Engineer: This site mixes arginine and lysine, which are costly to pull out of water, with exposed isoleucine and valine that reward covering. How does a binder satisfy both?

Analyst: It has to match polar groups while fitting nonpolar ones closely. The target is a bacterial HTH arsR-type domain-containing protein. All structures and binding changes here are computed, and none is confirmed by measurement.

Engineer: The target sequence is MAIDRALDSVLSTNSKISIVRLFVARRHDFIASGRGIARLTGITPPAAHTSLKALYNEDILKRDIVGKQHIYRLNTKSRVVKTILVPAFSNEQSVMKDIGAFIKKKLRDKKISADIVSVVLYGSAQTGRGIKKGDVGIAVIVKDAKRVKRIKSVFAEDIAEAFYEYFNAHLDVYLKTKKRFKEMVKNNAPPVSTLMKSYSVIYGKDPRDLER

The starting 93-residue minibinder is SEEEIERLKKEAREEIEKLKKAIKEMEEVLKKGEPVPYKEVLNYFAIDENAYEPFEDKIKSDDEELRRLAQEAVALAYKLEPLLTDVQVKHDD

Each swap is in the binder, judged against the baseline, our best design so far. Take Ala77Glu/Pro82Tyr/Thr85Asp/Asp86Gln. Ala77 grazes target Arg35, Pro82 rests on Arg39, Thr85 touches Ala32 and hydrogen-bonds to Arg39, and Asp86 salt-bridges Arg26 and bonds through its backbone to Arg27. Does this variant bind more strongly?

Analyst: No, predicted binding weakens greatly. It has no reliable placement on the target, so no single swap can be blamed.

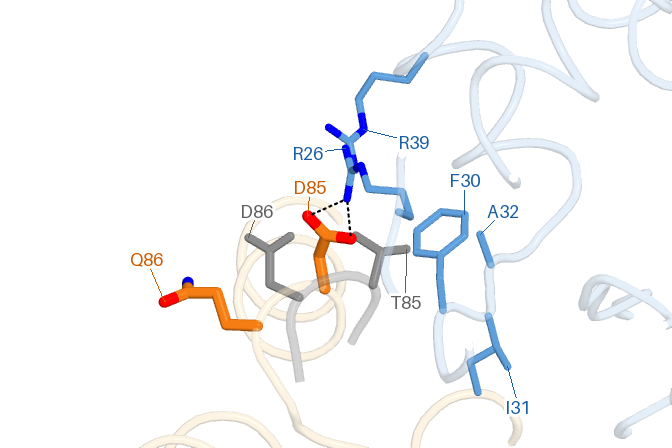
Thr85Asp and Asp86Gln near target Arg26, Ala32 and Arg39, with old side chains gray, new ones orange and target residues blue. Throughout, dashed lines are the polar contacts of just the one model drawn; the text goes by what most predictions agree on, which may be fewer bonds.

Engineer: In helix 2, Leu42 lies against target Asp64, Val66 and Ile71, and Phe45 against Ile31, Ser33 and Ile71. True or false: Leu42Phe/Phe45Met binds less tightly.

Analyst: True, far less tightly in the prediction, with no dependable pose. Both remain hydrophobic, so shape probably matters here.

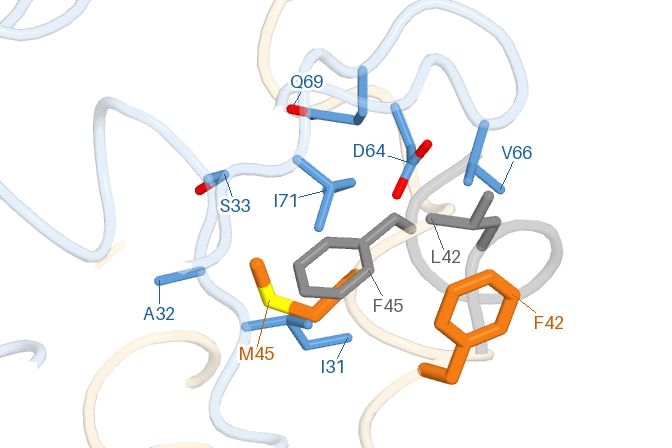
Leu42Phe/Phe45Met beside target Ile31, Val66 and Ile71.

Engineer: Glu49 touches and hydrogen-bonds to target Gln69. Val89 covers Ile31 and makes a backbone bond to Asp29. Give me a call on Glu49Asp/Val89Trp: keep, cut or indifferent?

Analyst: Cut; modelled binding worsens sharply, and the arrangement is uncertain. Tryptophan may crowd the target's loop, but the swaps aren't separated.

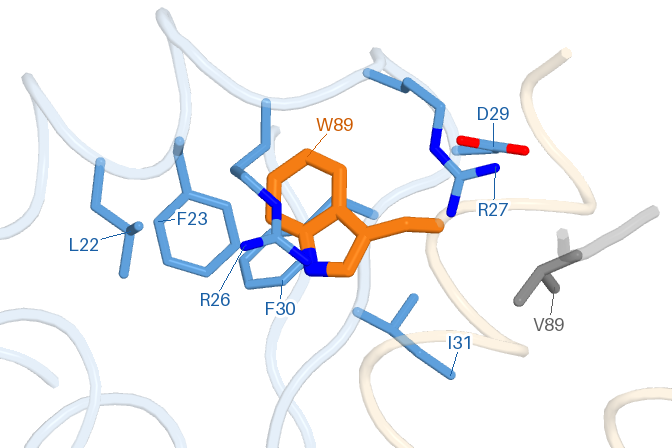
Val89Trp, overlaid on the baseline's pose, near target Asp29, Phe30 and Ile31.

Engineer: Asp86 has that salt bridge to target Arg26 and backbone bond to Arg27. Is Asp86Asn an upgrade?

Analyst: Yes, a predicted upgrade, and it becomes the baseline. Asn86 hydrogen-bonds to Arg26 and keeps the backbone bond. A neutral amide may be cheaper to strip of water than a carboxylate, though the contacts alone don't explain the gain.

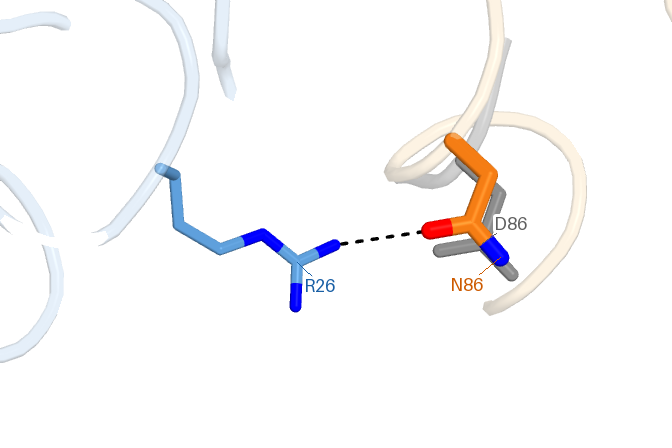
Asp86Asn beside target Arg26.

Engineer: Glu49 now rests against target Lys68 and Gln69. Does Glu49Gln improve or worsen binding?

Analyst: Neither; it looks neutral in the model, so Glu49 stays. Gln49 touches only Gln69, suggesting that glutamate's charge earns little here.

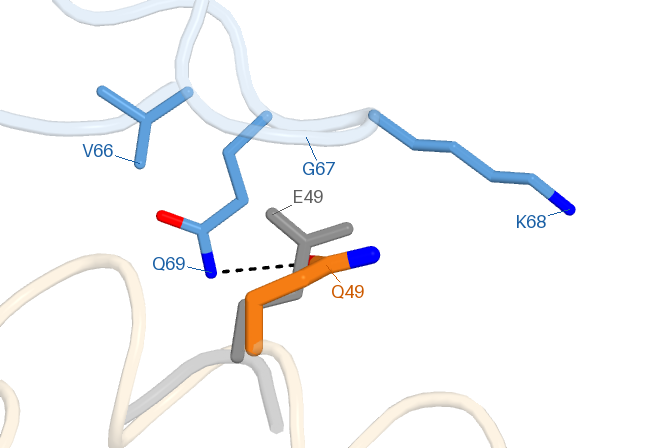
Glu49Gln near target Lys68 and Gln69.

Engineer: Ala46 just reaches target Val66, with Glu49 still against Lys68 and Gln69. Does Ala46Leu/Glu49Asp bring stronger binding?

Analyst: Yes, stronger binding is predicted, and both carry forward. Leu46 covers Val66, while Asp49 nestles against Gly67, Lys68 and Gln69 and hydrogen-bonds to the Lys68 backbone. Either could outweigh the loss of binder Asp48's and Glu81's contacts with target Arg35. Asp49 being tolerated here also casts suspicion on Trp89 earlier.

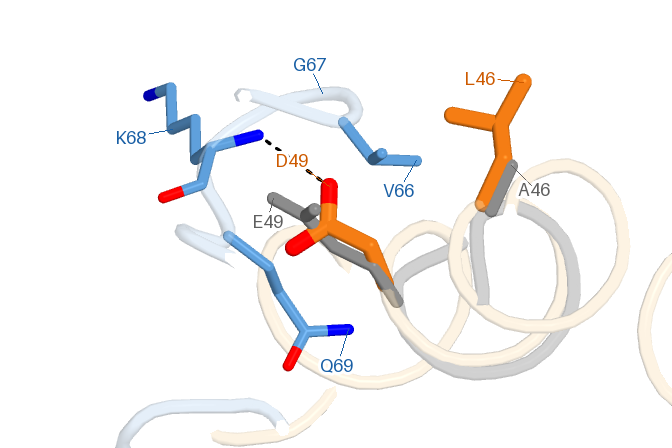
Ala46Leu/Glu49Asp along target Val66, Gly67, Lys68 and Gln69.

Engineer: Leu84, in helix 3, has no lasting target contact. True or false: Leu84Phe binds less tightly.

Analyst: True, and the predicted loss is large, with no trustworthy pose. Contacts don't explain it; perhaps the ring disturbs the binder's own packing.

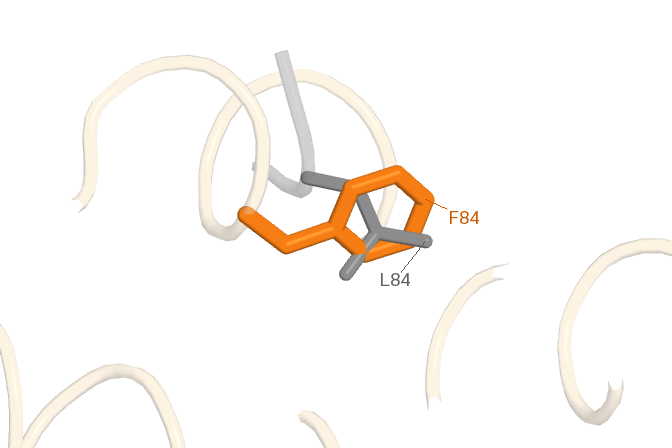
Leu84Phe, with no target residue close enough to draw.

Engineer: Phe45 sits on target Ile31, Ser33 and Ile71, with a backbone bond to Gln69. What's your call on Phe45Val?

Analyst: Cut; computed binding worsens. Val45 touches Val66, Gln69 and Ile71 but loses Ile31, Ser33 and the backbone bond. The binder's lost Arg35 contacts return without rescuing it. Valine seems too small to span the patch.

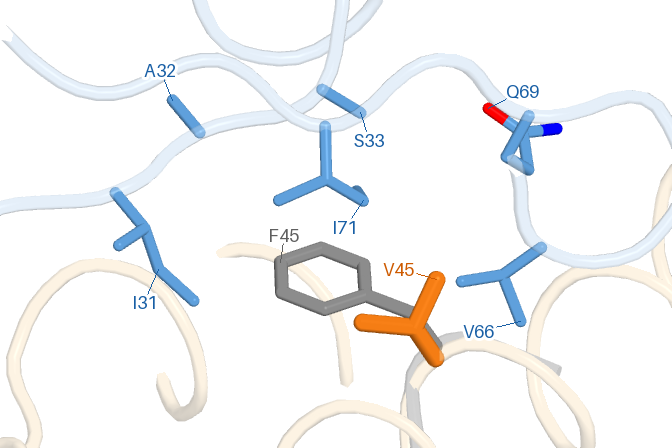
Phe45Val among target Ile31, Ser33, Val66 and Ile71.

Engineer: Leu42 contacts target Asp64, Val66 and Ile71, and Tyr52 lies along Arg35. Is Leu42Val/Tyr52Ser an upgrade?

Analyst: No, a large predicted downgrade. Val42 keeps only Val66, and Ser52 hardly reaches Arg35. Binder Tyr38, Val41 and Phe45 also lose interactions, so shrinking both side chains probably loosens the whole helix's fit.

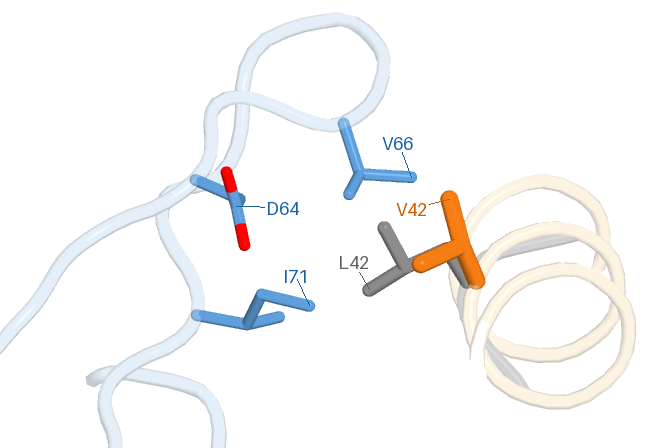
Leu42Val facing target Asp64, Val66 and Ile71.

Engineer: In the binder's tail, His91 touches target Asp29 and hydrogen-bonds to its backbone. Does His91Phe improve or worsen binding?

Analyst: Neither, by prediction, so His91 stays. Phe91 lies against Asp29, Ile31 and Arg73, and the binder's Arg35 contacts reappear. The broader packing may just repay the lost hydrogen bond.

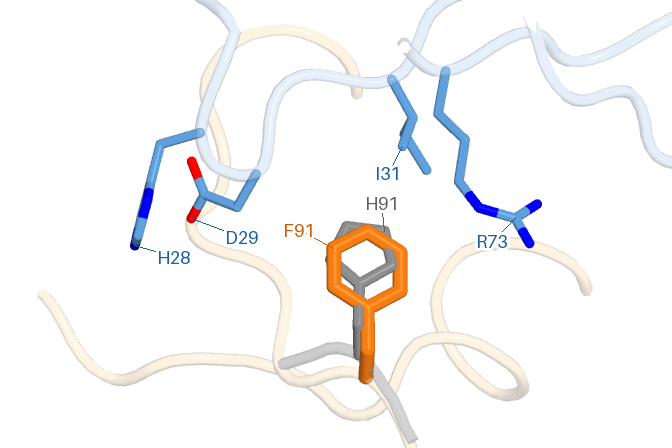
His91Phe near target Asp29, Ile31 and Arg73.

Engineer: Gln88 only brushes target Arg27 and Asp29. Does Gln88Pro bind more strongly?

Analyst: No; predicted binding matches the baseline, which stands. Pro88 brushes the same residues, and the tail apparently accepts its restricted backbone.

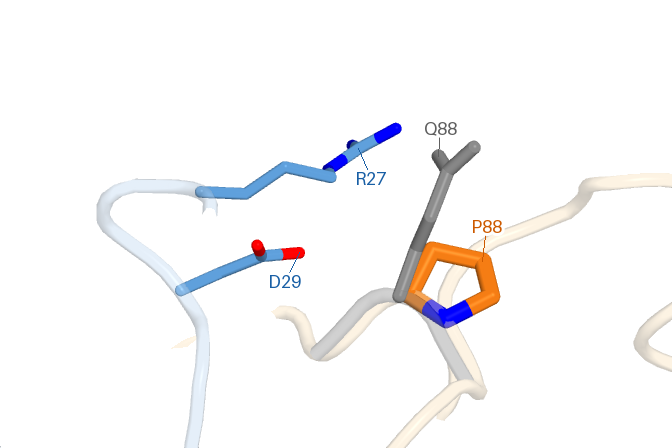
Gln88Pro beside target Arg27 and Asp29.

Engineer: Phe45 holds its patch around target Ile31 and Ile71, Leu46 covers Val66, Glu53 salt-bridges Lys68, and Val87 makes a backbone bond to Arg27. True or false: Phe45Ile/Leu46Asn/Glu53His/Val87Thr binds less tightly.

Analyst: True, much less tightly as modelled, with no credible placement. Giving up the ring and the leucine plausibly costs hydrophobic cover, but no swap is isolated.

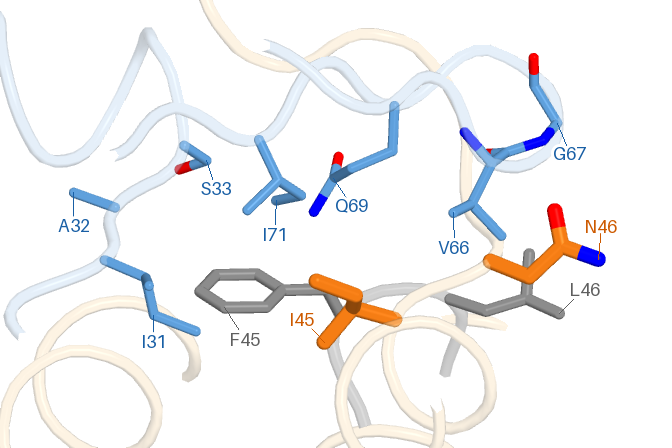
Phe45Ile and Leu46Asn near target Ile31, Val66 and Ile71.

Engineer: Pro82 rests on target Arg39, Thr85 touches Ala32 and bonds to Arg39, Gln88 skims Arg27 and Asp29, and His91 bonds to Asp29. Keep, cut or indifferent on Pro82Ile/Thr85Glu/Gln88Pro/His91Phe?

Analyst: Keep; predicted binding improves, making this the baseline. Glu85 salt-bridges Arg39 and touches Phe30, Ile82 only grazes Arg39, and Pro88 and Phe91 sit as they did singly. Binder Tyr78 gains contact with Arg39 and Glu81 bonds to the target's Gly36 backbone, while Tyr38 and Phe45 shed some interactions. Pro88 and Phe91 were each neutral alone, so the gain may come from helix 3 or from the combination.

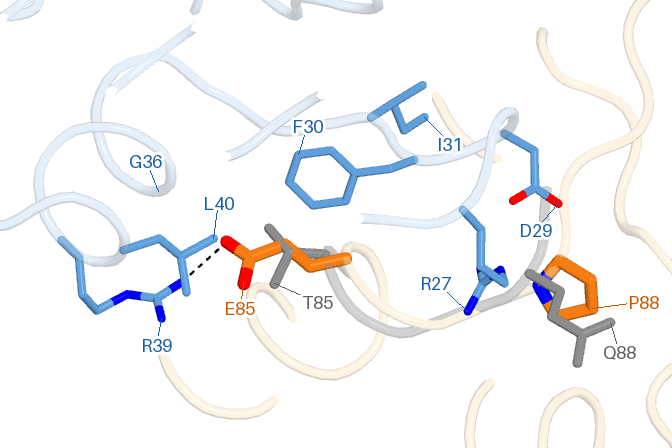
Thr85Glu and Gln88Pro near target Arg27, Asp29, Phe30 and Arg39.

Engineer: Tyr38 contacts target Ile31, Asp64 and Arg73 and hydrogen-bonds to Asp64. Is Tyr38Leu an upgrade?

Analyst: No, a sideways move in the prediction, so Tyr38 stays. Leu38 scarcely reaches those residues, suggesting that tyrosine contributes less than its contacts imply.

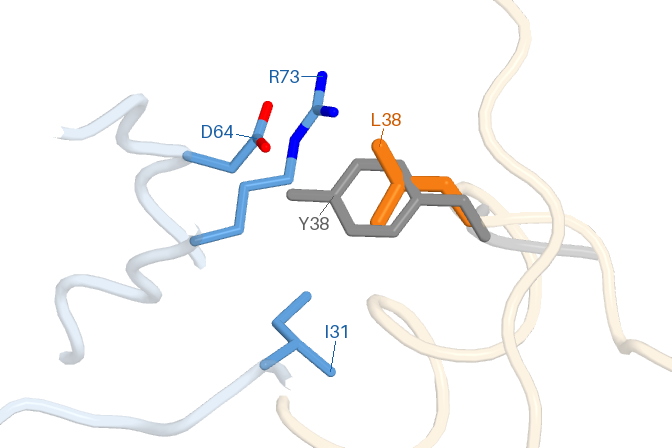
Tyr38Leu facing target Ile31, Asp64 and Arg73.

Engineer: Pro88 lightly touches target Arg27 and Asp29, and Val89 makes its backbone bond to Asp29. Does Pro88Glu/Val89Ala improve or worsen binding?

Analyst: It worsens predicted binding greatly, leaving the pose unresolved. Alanine could make the same backbone bond, so valine may help keep the tail extended. Glutamate could also repel Asp29.

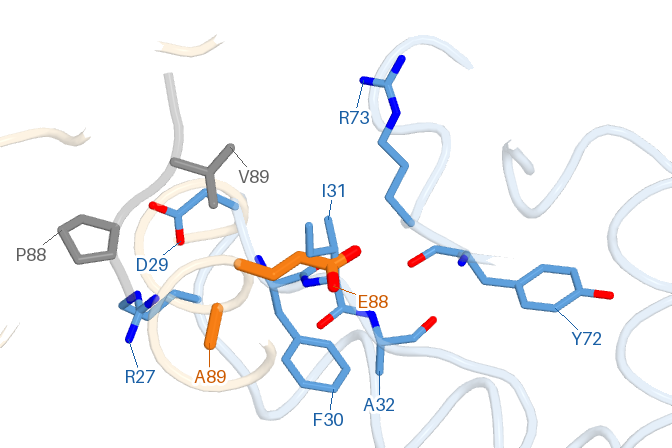
Pro88Glu/Val89Ala, overlaid on the baseline's pose, near target Arg27, Asp29 and Ile31.

Engineer: Asp48 grazes target Gln69, Glu53 salt-bridges Lys68, Tyr78 leans on Arg39, and Glu85 touches Phe30 and pairs with Arg39. Does Asp48Ile/Glu53Gln/Tyr78His/Glu85Met bring stronger binding?

Analyst: No; computed binding is about equal, and the baseline holds. Ile48 remains marginal, Gln53 still touches Lys68, His78 hydrogen-bonds to Arg39, and Met85 meets Phe30, Ala32 and Leu40. These new interactions may compensate for the lost salt bridges.

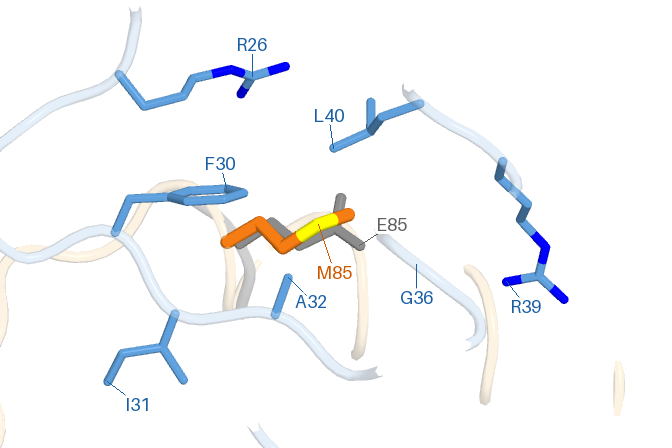
Glu85Met near target Phe30, Ala32, Arg39 and Leu40.

Engineer: Binder Glu27, in helix 1, has no persistent target contact. True or false: Glu27Lys binds less tightly.

Analyst: False; predicted binding is roughly equal, so Glu27 stays. Lys27 also stays clear of the target, which probably explains it. A salt bridge appears between binder Asp93 and target Arg73 without evident benefit.

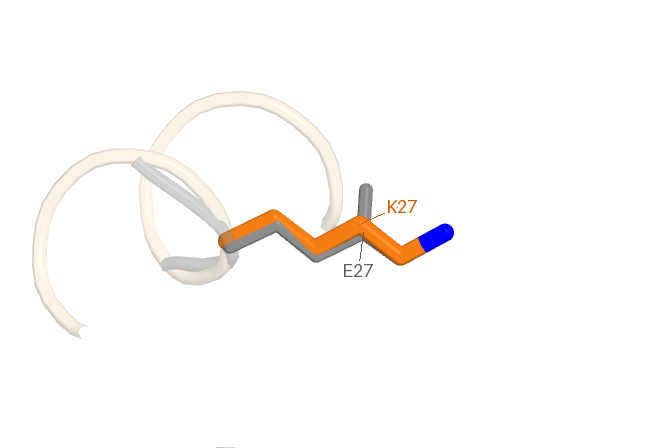
Glu27Lys, with no target residue near enough to show.

Engineer: Which design comes out best?

Analyst: The one carrying Ala46Leu/Glu49Asp/Pro82Ile/Thr85Glu/Asp86Asn/Gln88Pro/His91Phe, with a confidently modelled interface and far better predicted binding than the start. Its sequence is SEEEIERLKKEAREEIEKLKKAIKEMEEVLKKGEPVPYKEVLNYFLIDDNAYEPFEDKIKSDDEELRRLAQEAVALAYKLEILLENVPVKFDD

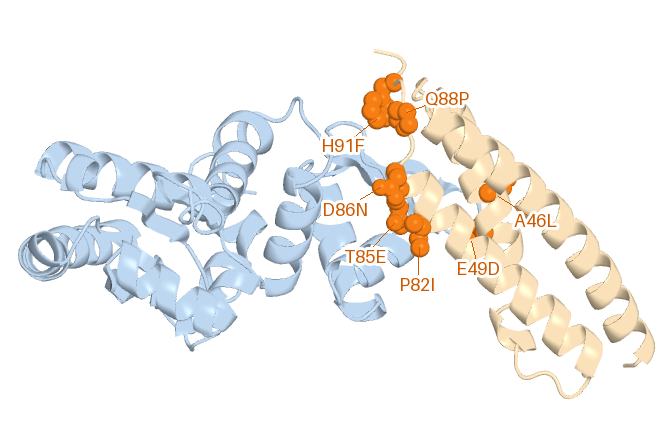
The whole final complex, with the target pale blue, the binder pale orange and side chains that differ from the start as orange spheres.

Engineer: So what does this target want from a binder?

Analyst: The predictions favor well-fitted hydrophobic side chains on helix 2: Leu42, Phe45 and Leu46 over target Ile31, Val66 and Ile71. Phe45 has the clearest individual support. Beside them, a short Asp49 reaches the target's Lys68 backbone, and Tyr52 lies along Arg35.

They also favor a neutral amide at binder position 86, with Asn86, Val87 and Val89 making backbone bonds to target Arg27 and Asp29. Binder Glu81 and Glu85 pair with target Arg39, and Glu53 with Lys68, though positions 53 and 85 can go uncharged alongside other swaps. Binder positions 27, 38, 88 and 91 show some latitude.

The predictions argue against shrinking Phe45 or putting a ring at Leu84. Less certainly, since these swaps came with others, they warn against resizing Leu42 or Val89, shrinking Tyr52 or making Leu46 polar.